# Fitting a minibinder to a microsporidian V-type ATPase F subunit

A surface made of nonpolar side chains and exposed backbone poses two chemical problems at once. The greasy parts need a partner of matching shape to displace water, while the backbone amides and carbonyls need hydrogen bonds to replace the ones that water supplies. An 83-residue minibinder faces both on the F subunit of the V-type ATPase from Microsporidia. Every structure and binding effect described here is computed, and none is measured.

The target sequence, which may be one domain of the protein: MKERTLVGLIADEGMVKGFQMTGLVFDKKNPNFHMVTPTTSDEQLEQLFEELVVRPDIAIVFVGDFVAERIKTSMGRWRALVPTVLAIPTKTGCH

The starting binder: EILLFKRSDDNASIEIYAEDNTLTIDVELKSGGKRKSKSFDITLNDDGSYTQTDEDPSITLDGNTVYAYAKDGIPYLQFENDN

Predicted complex (target, then binder):
């Protein structure tokens, strides 16, 4: 290490806003939080993912579950444990 | 062992570590002076998929539940609460 202190996020508006409220650091110059919608293309989702996982300052990347389903192949191709990529289900989880 | 993520507040503490091919997720839930902790291990396989063998990959305290599991090769961290 190097110190990996940032958290990456690709998720819908609600989840991004929720993460911002936890006091996690986000960088406006080189954004680590990306708000996306169901209309965001698979190509753009994959680009955002690849930009985050190659960053040396990110320890972990969280992706919303709809994002994970759409970039599942790219996530499976990422074979390094660090940064780790974790899916976060929406609030409508299995209750 | 590499610390990937650490957050805590009045209700929960979460730490995530990477070592070898394993993610370890340490969760502590706190409620009204009560505390409950569980550690979850999720393994990264050579083909890039994640697996976990824990039959009940969750921890619950007073309506707050955290799940940490692998599904279809994808690792998940899910939070549920009644508030």
């Amino acid at each position: 290490m190097k110190e990996r202190t940032l958290v990456g996020l690709i998720a819908d508006e609600g989840m991004v806003k929720g993460f911002q409220m936890t006091g996690l650091v986000f960088d406006k110059k080189n954004p680590n939080f990306h708000m996306v919608t169901p209309t965001t293309s698979d190509e753009q989702l994959e680009q955002l993912f690849e930009e985050l996982v190659v960053r040396p300052d990110i320890a972990i990347v969280f992706v919303g579950d709809f994002v994970a389903e759409r970039i599942k192949t790219s996530m499976g191709r990422w074979r390094a444990l660090v940064p780790t990529v974790l899916a976060i289900p929406t609030k409508t989880g299995c209750h | 062992e590499i610390l990937l993520f650490k957050r805590s507040d009045d209700n929960a503490s979460i730490e995530i570590y990477a070592e070898d091919n394993t993610l370890t997720i340490d969760v502590e839930l706190k409620s009204g002076g009560k505390r409950k902790s569980k550690s979850f291990d999720i393994t990264l396989n050579d083909d890039g998929s994640y697996t976990q063998t824990d039959e009940d990959p969750s921890i619950t305290l007073d309506g707050n539940t955290v799940y940490a599991y692998a599904k279809d090769g994808i690792p998940y961290l899910q939070f549920e609460n009644d508030n």

At the outset, the binder's first strand lays L4 against target A59 and V82, and F5 against target V7, L24, I60 and F62. Binder A18, L23 and L44 gather around target L81. The binder's eighth strand runs along target residues 86 to 89, with the backbones of P75 and L77 hydrogen bonded to that of target A87.

Each mutant is compared with the parent sequence, meaning the best design up to that point. Changes always refer to binder residues.

## L4->G/L23->H

The predicted call on L4->G/L23->H is that it reduces binding. The mutant has no reliable pose, so only the old contacts can guide us. Binder L4 touches target A59 and V82, and L23, in the third strand, touches target L81 and T84. Glycine removes a side chain, and histidine brings a polar ring to a largely greasy spot. Either could be costly, and the parent stays.

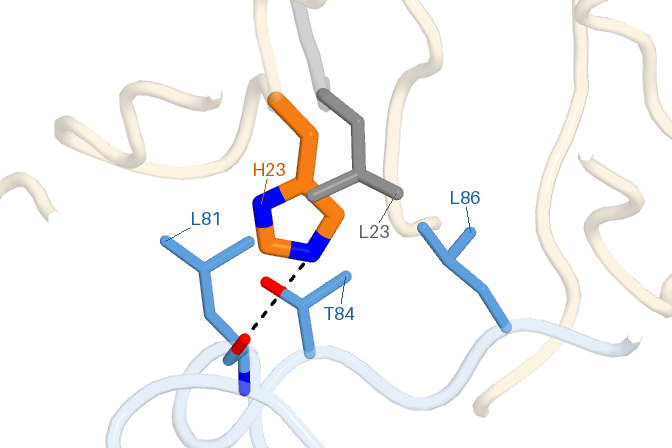
L23->H beside target L81, T84 and L86, with the old side chain in gray, the new one in orange and target residues in blue. Here and below, any dashes link polar atoms that lie close in one sampled model; the description keeps to bonds found in a majority of the models.

## L4->Y/L77->A

Built from the same parent, L4->Y/L77->A is predicted to be the weaker binder. Again no pose can be trusted. Tyrosine may be too bulky for leucine's place by target A59 and V82. At binder position 77, alanine can still offer its backbone to target A87 but has little with which to cover target L86.

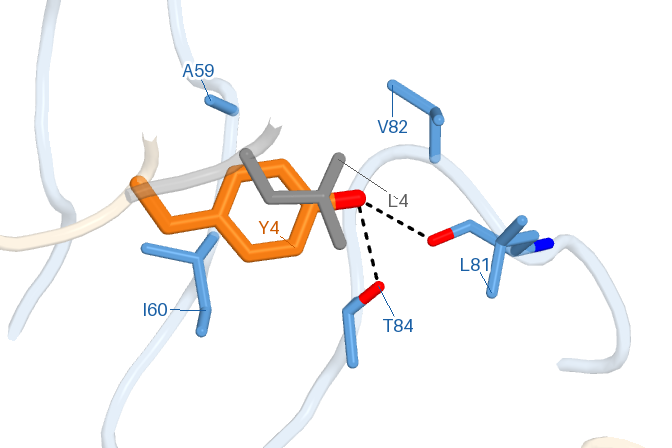
L4->Y with target A59, I60, L81, V82 and T84.

## D20->A/P75->K

The D20->A/P75->K complex is modelled as binding more tightly than the parent's. Binder position 20, in a loop, only grazes target L81 with either side chain. At position 75, lysine keeps proline's contact with target L86 and the backbone bond to A87, and adds a hydrogen bond to the backbone of target V85. Binder L4 also reaches target T84.

Lysine plausibly suits this spot because it combines a nonpolar stem with a hydrogen bond donor, and it frees the strand from proline's ring. The pair is not separated here, and both changes go forward.

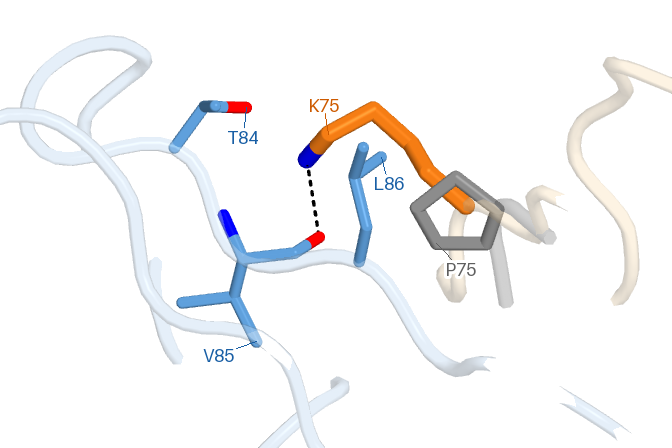
P75->K with target T84, V85 and L86.

## Q78->E/N81->D

Carrying Q78->E/N81->D, the binder is predicted to be about as strong as the parent sequence. Both changes turn an amide in the eighth strand into an acid of similar shape. E78 still rests on target P89, and binder position 81 has no lasting contact either way. Binder L44 picks up target A80, while D46 loses its backbone hydrogen bond to target R79. Neither change is kept.

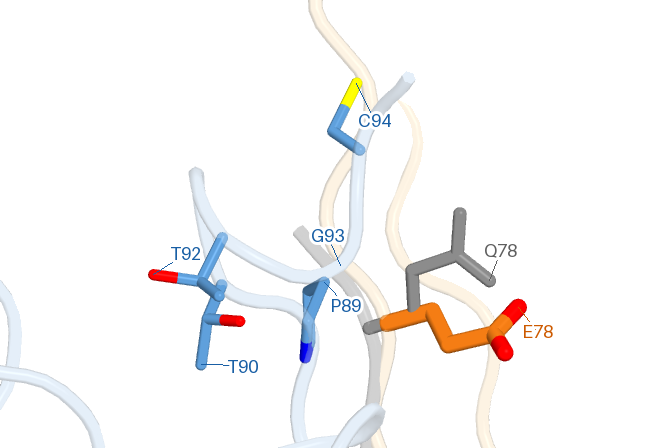
Q78->E with target P89, T90, T92, G93 and C94.

## K75->L/Q78->E

Judged against the parent, K75->L/Q78->E has a looser predicted hold on the target. Leucine preserves the contacts with target L86 and A87, but the hydrogen bond to target V85 disappears, as does binder L4's contact with T84. E78 stays on target P89. Since the previous mutant tolerates Q78->E, suspicion falls on losing lysine's polar tip.

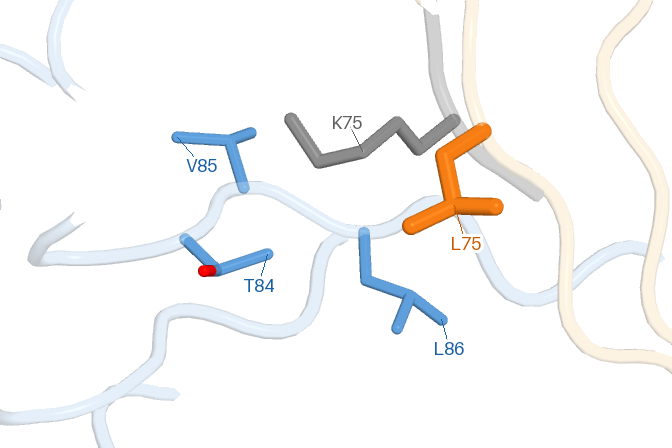
K75->L with target T84, V85 and L86.

## E1->S

For E1->S, the computed verdict is enhanced binding. Neither residue at the binder's N-terminus makes steady contact with the target. Binder L44 gains target A80 and D46 loses its bond to target R79, but the same exchange brings no benefit in Q78->E/N81->D. The contacts leave this result unexplained. S1 joins the parent sequence.

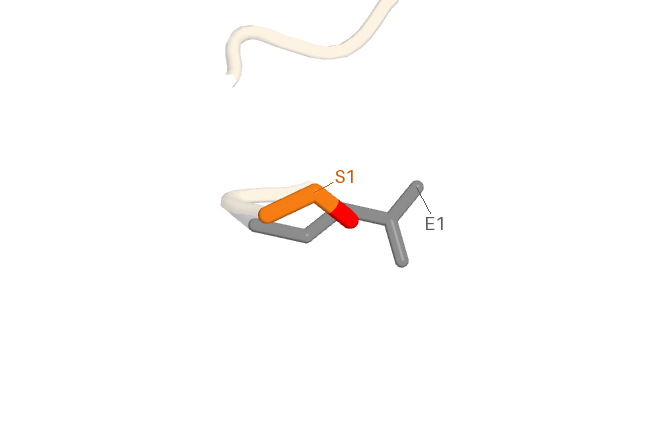
E1->S, with no target residue close enough to be drawn.

## L4->W/Q78->R

Made from this updated parent, L4->W/Q78->R is expected to bind more weakly. Binder L4 nestles among target A59, V82 and T84, whereas tryptophan finds no steady contact, perhaps because its double ring cannot fit. Arginine keeps target P89 but lacks the hydrogen bond that Q78 now makes to the backbone of target K91.

Elsewhere, binder R7 moves from target L24 to T22, I16 gains target F62, and L77 slips off target L86. Both changes are dropped.

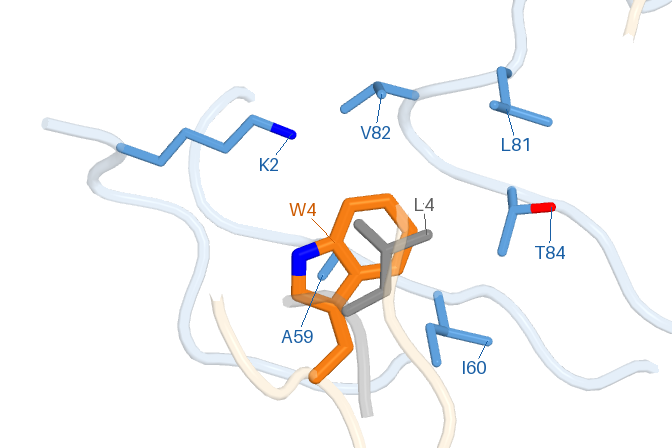
L4->W with target K2, A59, I60, L81, V82 and T84.

## I2->M/G73->N

The complex with I2->M/G73->N is predicted to be tighter than the parent's. In the binder's first strand, I2 only brushes target V82, while the longer, more flexible methionine settles against it. In the loop before the eighth strand, G73 hardly reaches target M75 and G76, while asparagine lies against G76 in the target's helix. Each change seems to fill a gap, though their shares are unknown. Both are carried forward.

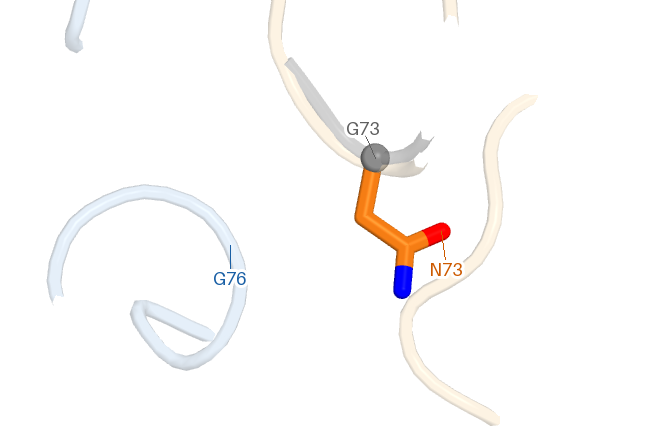
G73->N beside target G76.

## L61->Y

With L61->Y, the binder is predicted to be much weaker than the parent sequence. Position 61, in the binder's sixth strand, has no steady target contact as either residue. Yet the pose shifts: binder L44 leaves target A80, and Y67 and Y69 leave target H95. Any effect is presumably indirect, and the change is not kept.

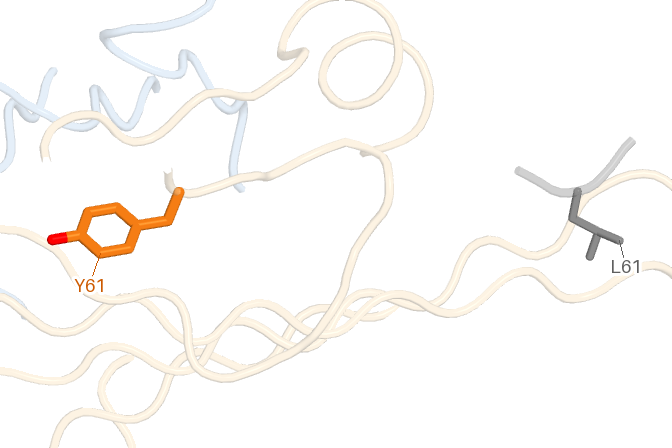
L61->Y, with the old binder laid onto the new pose and no target residue close enough to be drawn.

## L4->Y/R7->G

Against the parent, the modelled grip of L4->Y/R7->G is far looser. Tyrosine only skims target A59, giving up leucine's close fit with A59, V82 and T84. Binder L3 takes over A59 and T84, and I16 gains target I60, which suggests that the first strand has rearranged. R7 has only a faint contact with target T22 to lose, although glycine could also destabilize the strand.

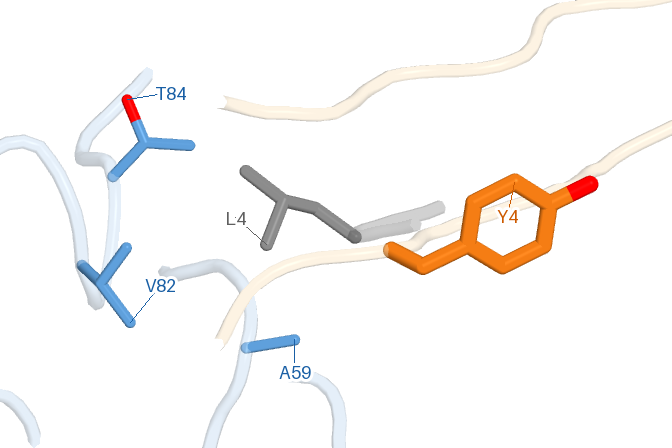
L4->Y with target A59, V82 and T84.

## L61->Y/N81->D

The prediction for L61->Y/N81->D is sharply reduced binding, with no dependable pose. In the parent, binder L61 has no steady contact and N81 just grazes target T92, so direct contacts explain little. The result does resemble that of L61->Y alone.

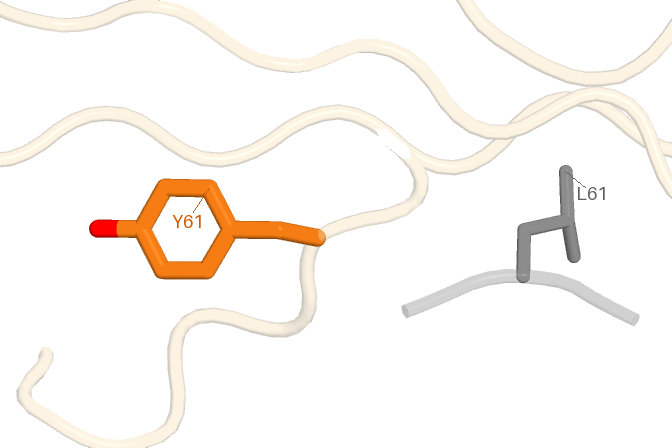
L61->Y, with the mutant laid onto the earlier design's pose and no target residue close enough to be drawn.

## Q78->E

Built on its own into the parent, Q78->E is predicted to be neither stronger nor weaker. Binder Q78 by now touches target P89 and C94 and hydrogen bonds to the backbones of K91 and C94. Glutamate, which lacks the amide donor, retains only a light touch on P89. Binder Y67 and Y69 also lose target H95, and Y76 loses target P89. These contacts near the target's C-terminus apparently contribute little overall. The parent keeps Q78.

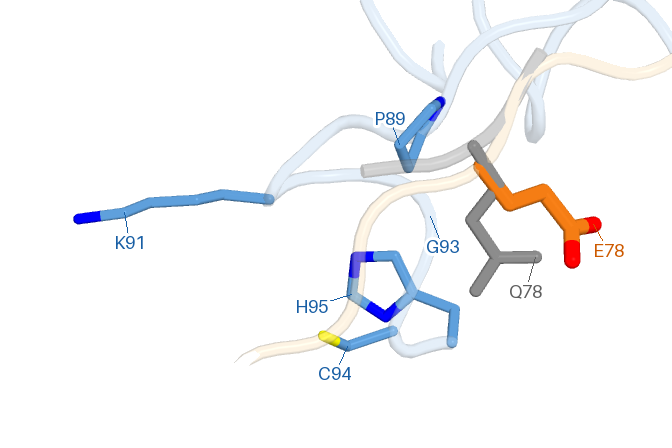
Q78->E with target P89, K91, G93, C94 and H95.

## L61->Y/Q78->E

The L61->Y/Q78->E complex is computed to be about as tight as the parent's. The losses match those of Q78->E alone, and binder Y61 remains out of steady contact. Binder I16 gains target I60, and L23 gains target L81. These gains might compensate, but the contacts do not really explain why tyrosine is tolerated here after two steep declines. The parent is unchanged.

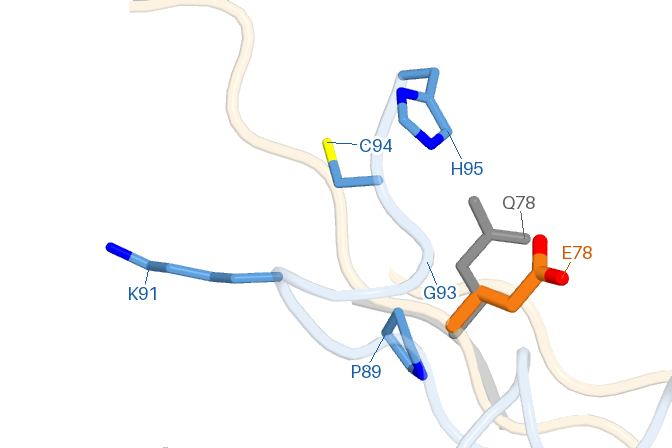
Q78->E in the double mutant, with target P89, K91, G93, C94 and H95.

## F5->Q/R7->K

Carrying F5->Q/R7->K, the binder is expected to be far weaker, and it has no convincing pose. Binder F5 lies against target V7, I60 and F62, a nonpolar patch poorly suited to glutamine's amide. R7->K conserves the charge at a position that scarcely meets target T22. Losing the ring is the likelier cause, though it is not tested alone.

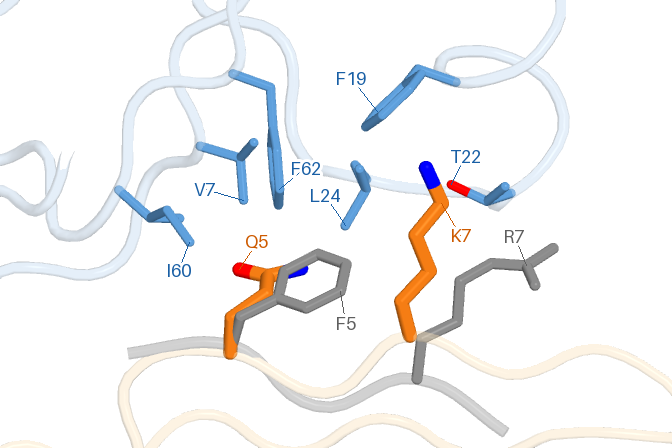
F5->Q/R7->K, with the mutant laid onto the earlier design's pose, beside target V7, F19, T22, L24, I60 and F62.

## Q78->E/N81->D

Judged against the current parent, the predicted hold of Q78->E/N81->D is neither firmer nor looser. E78 keeps target P89 but loses C94 and the backbone hydrogen bonds. Binder position 81 trades a glancing contact with target T92 for one with K91. Binder Y67 lets go of target H95, and E80 of target T92. This edge again seems forgiving, and neither change is adopted.

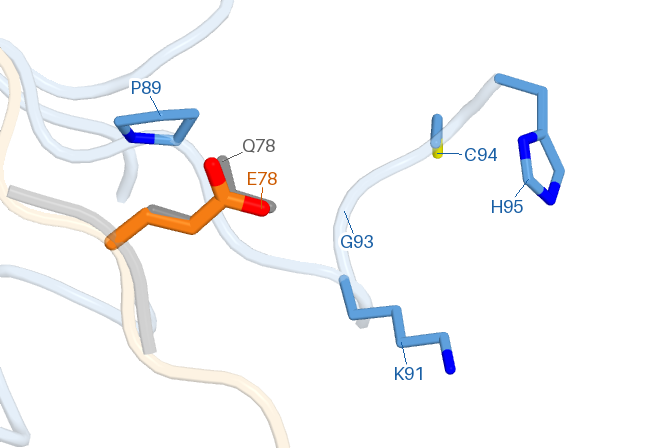
Q78->E beside target P89, K91, G93, C94 and H95.

## A20->D/K75->P

The predicted call on A20->D/K75->P, which restores two starting residues, is a large drop in binding. Binder position 20 still only grazes target L81. Proline keeps target L86 and A87 but loses the hydrogen bond to V85. Binder L4 loses target T84, Q78 its bond to target K91, and E80 its contact with target T92, while I16 gains target I60. As with K75->L, the lost V85 bond is a plausible cause, though D20 may contribute.

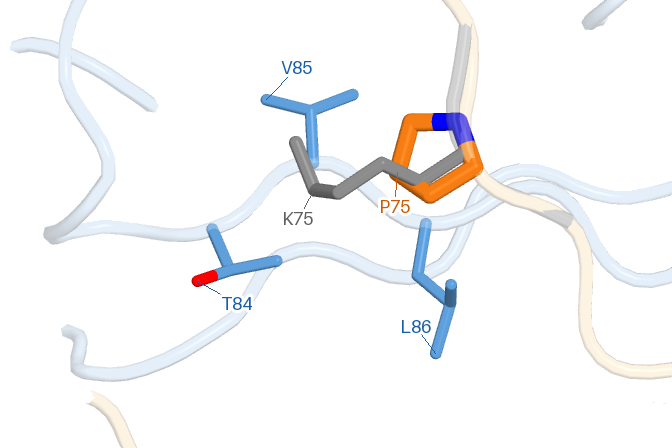
K75->P with target T84, V85 and L86.

## The resulting design

The best design carries E1->S/I2->M/D20->A/G73->N/P75->K. It is predicted to bind far better than the starting binder, and its interface is modelled with confidence.

Its sequence: SMLLFKRSDDNASIEIYAEANTLTIDVELKSGGKRKSKSFDITLNDDGSYTQTDEDPSITLDGNTVYAYAKDNIKYLQFENDN

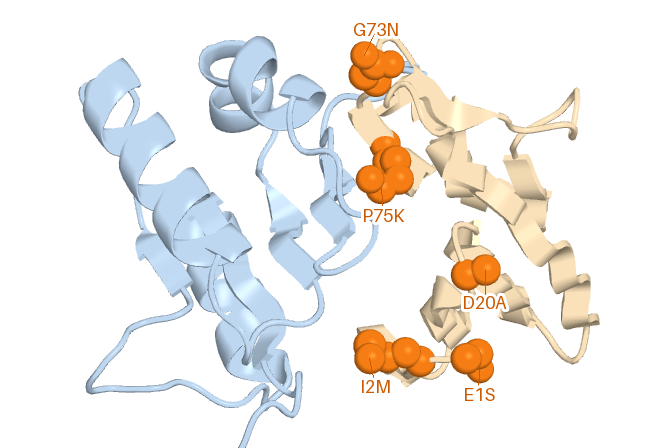
The whole final complex, with the target in pale blue, the binder in pale orange and the side chains that differ from the start as orange spheres.

## What this target wants

The predictions favor a nonpolar first strand, with leucine at binder position 4 against target A59, V82 and T84, and phenylalanine at 5 against target V7, I60 and F62. Mutants with glycine or a large aromatic at 4, or glutamine at 5, all fare worse, though each carries a second change. Nonpolar residues at binder positions 18, 23 and 44 cover target A80, L81 and T84.

They also favor an eighth strand that pairs with the backbone of target A87, with leucine at binder position 77 over target L86. At 75, lysine, which adds a hydrogen bond to target V85, is preferred to leucine or proline. M2 and N73, favored as a pair, extend the contact to target V82 and G76.

Binder positions 78 and 81 tolerate acids without predicted gain. Away from the interface, serine is favored over glutamate at position 1, and tyrosine at 61 is best avoided, although its predicted cost depends on the accompanying changes.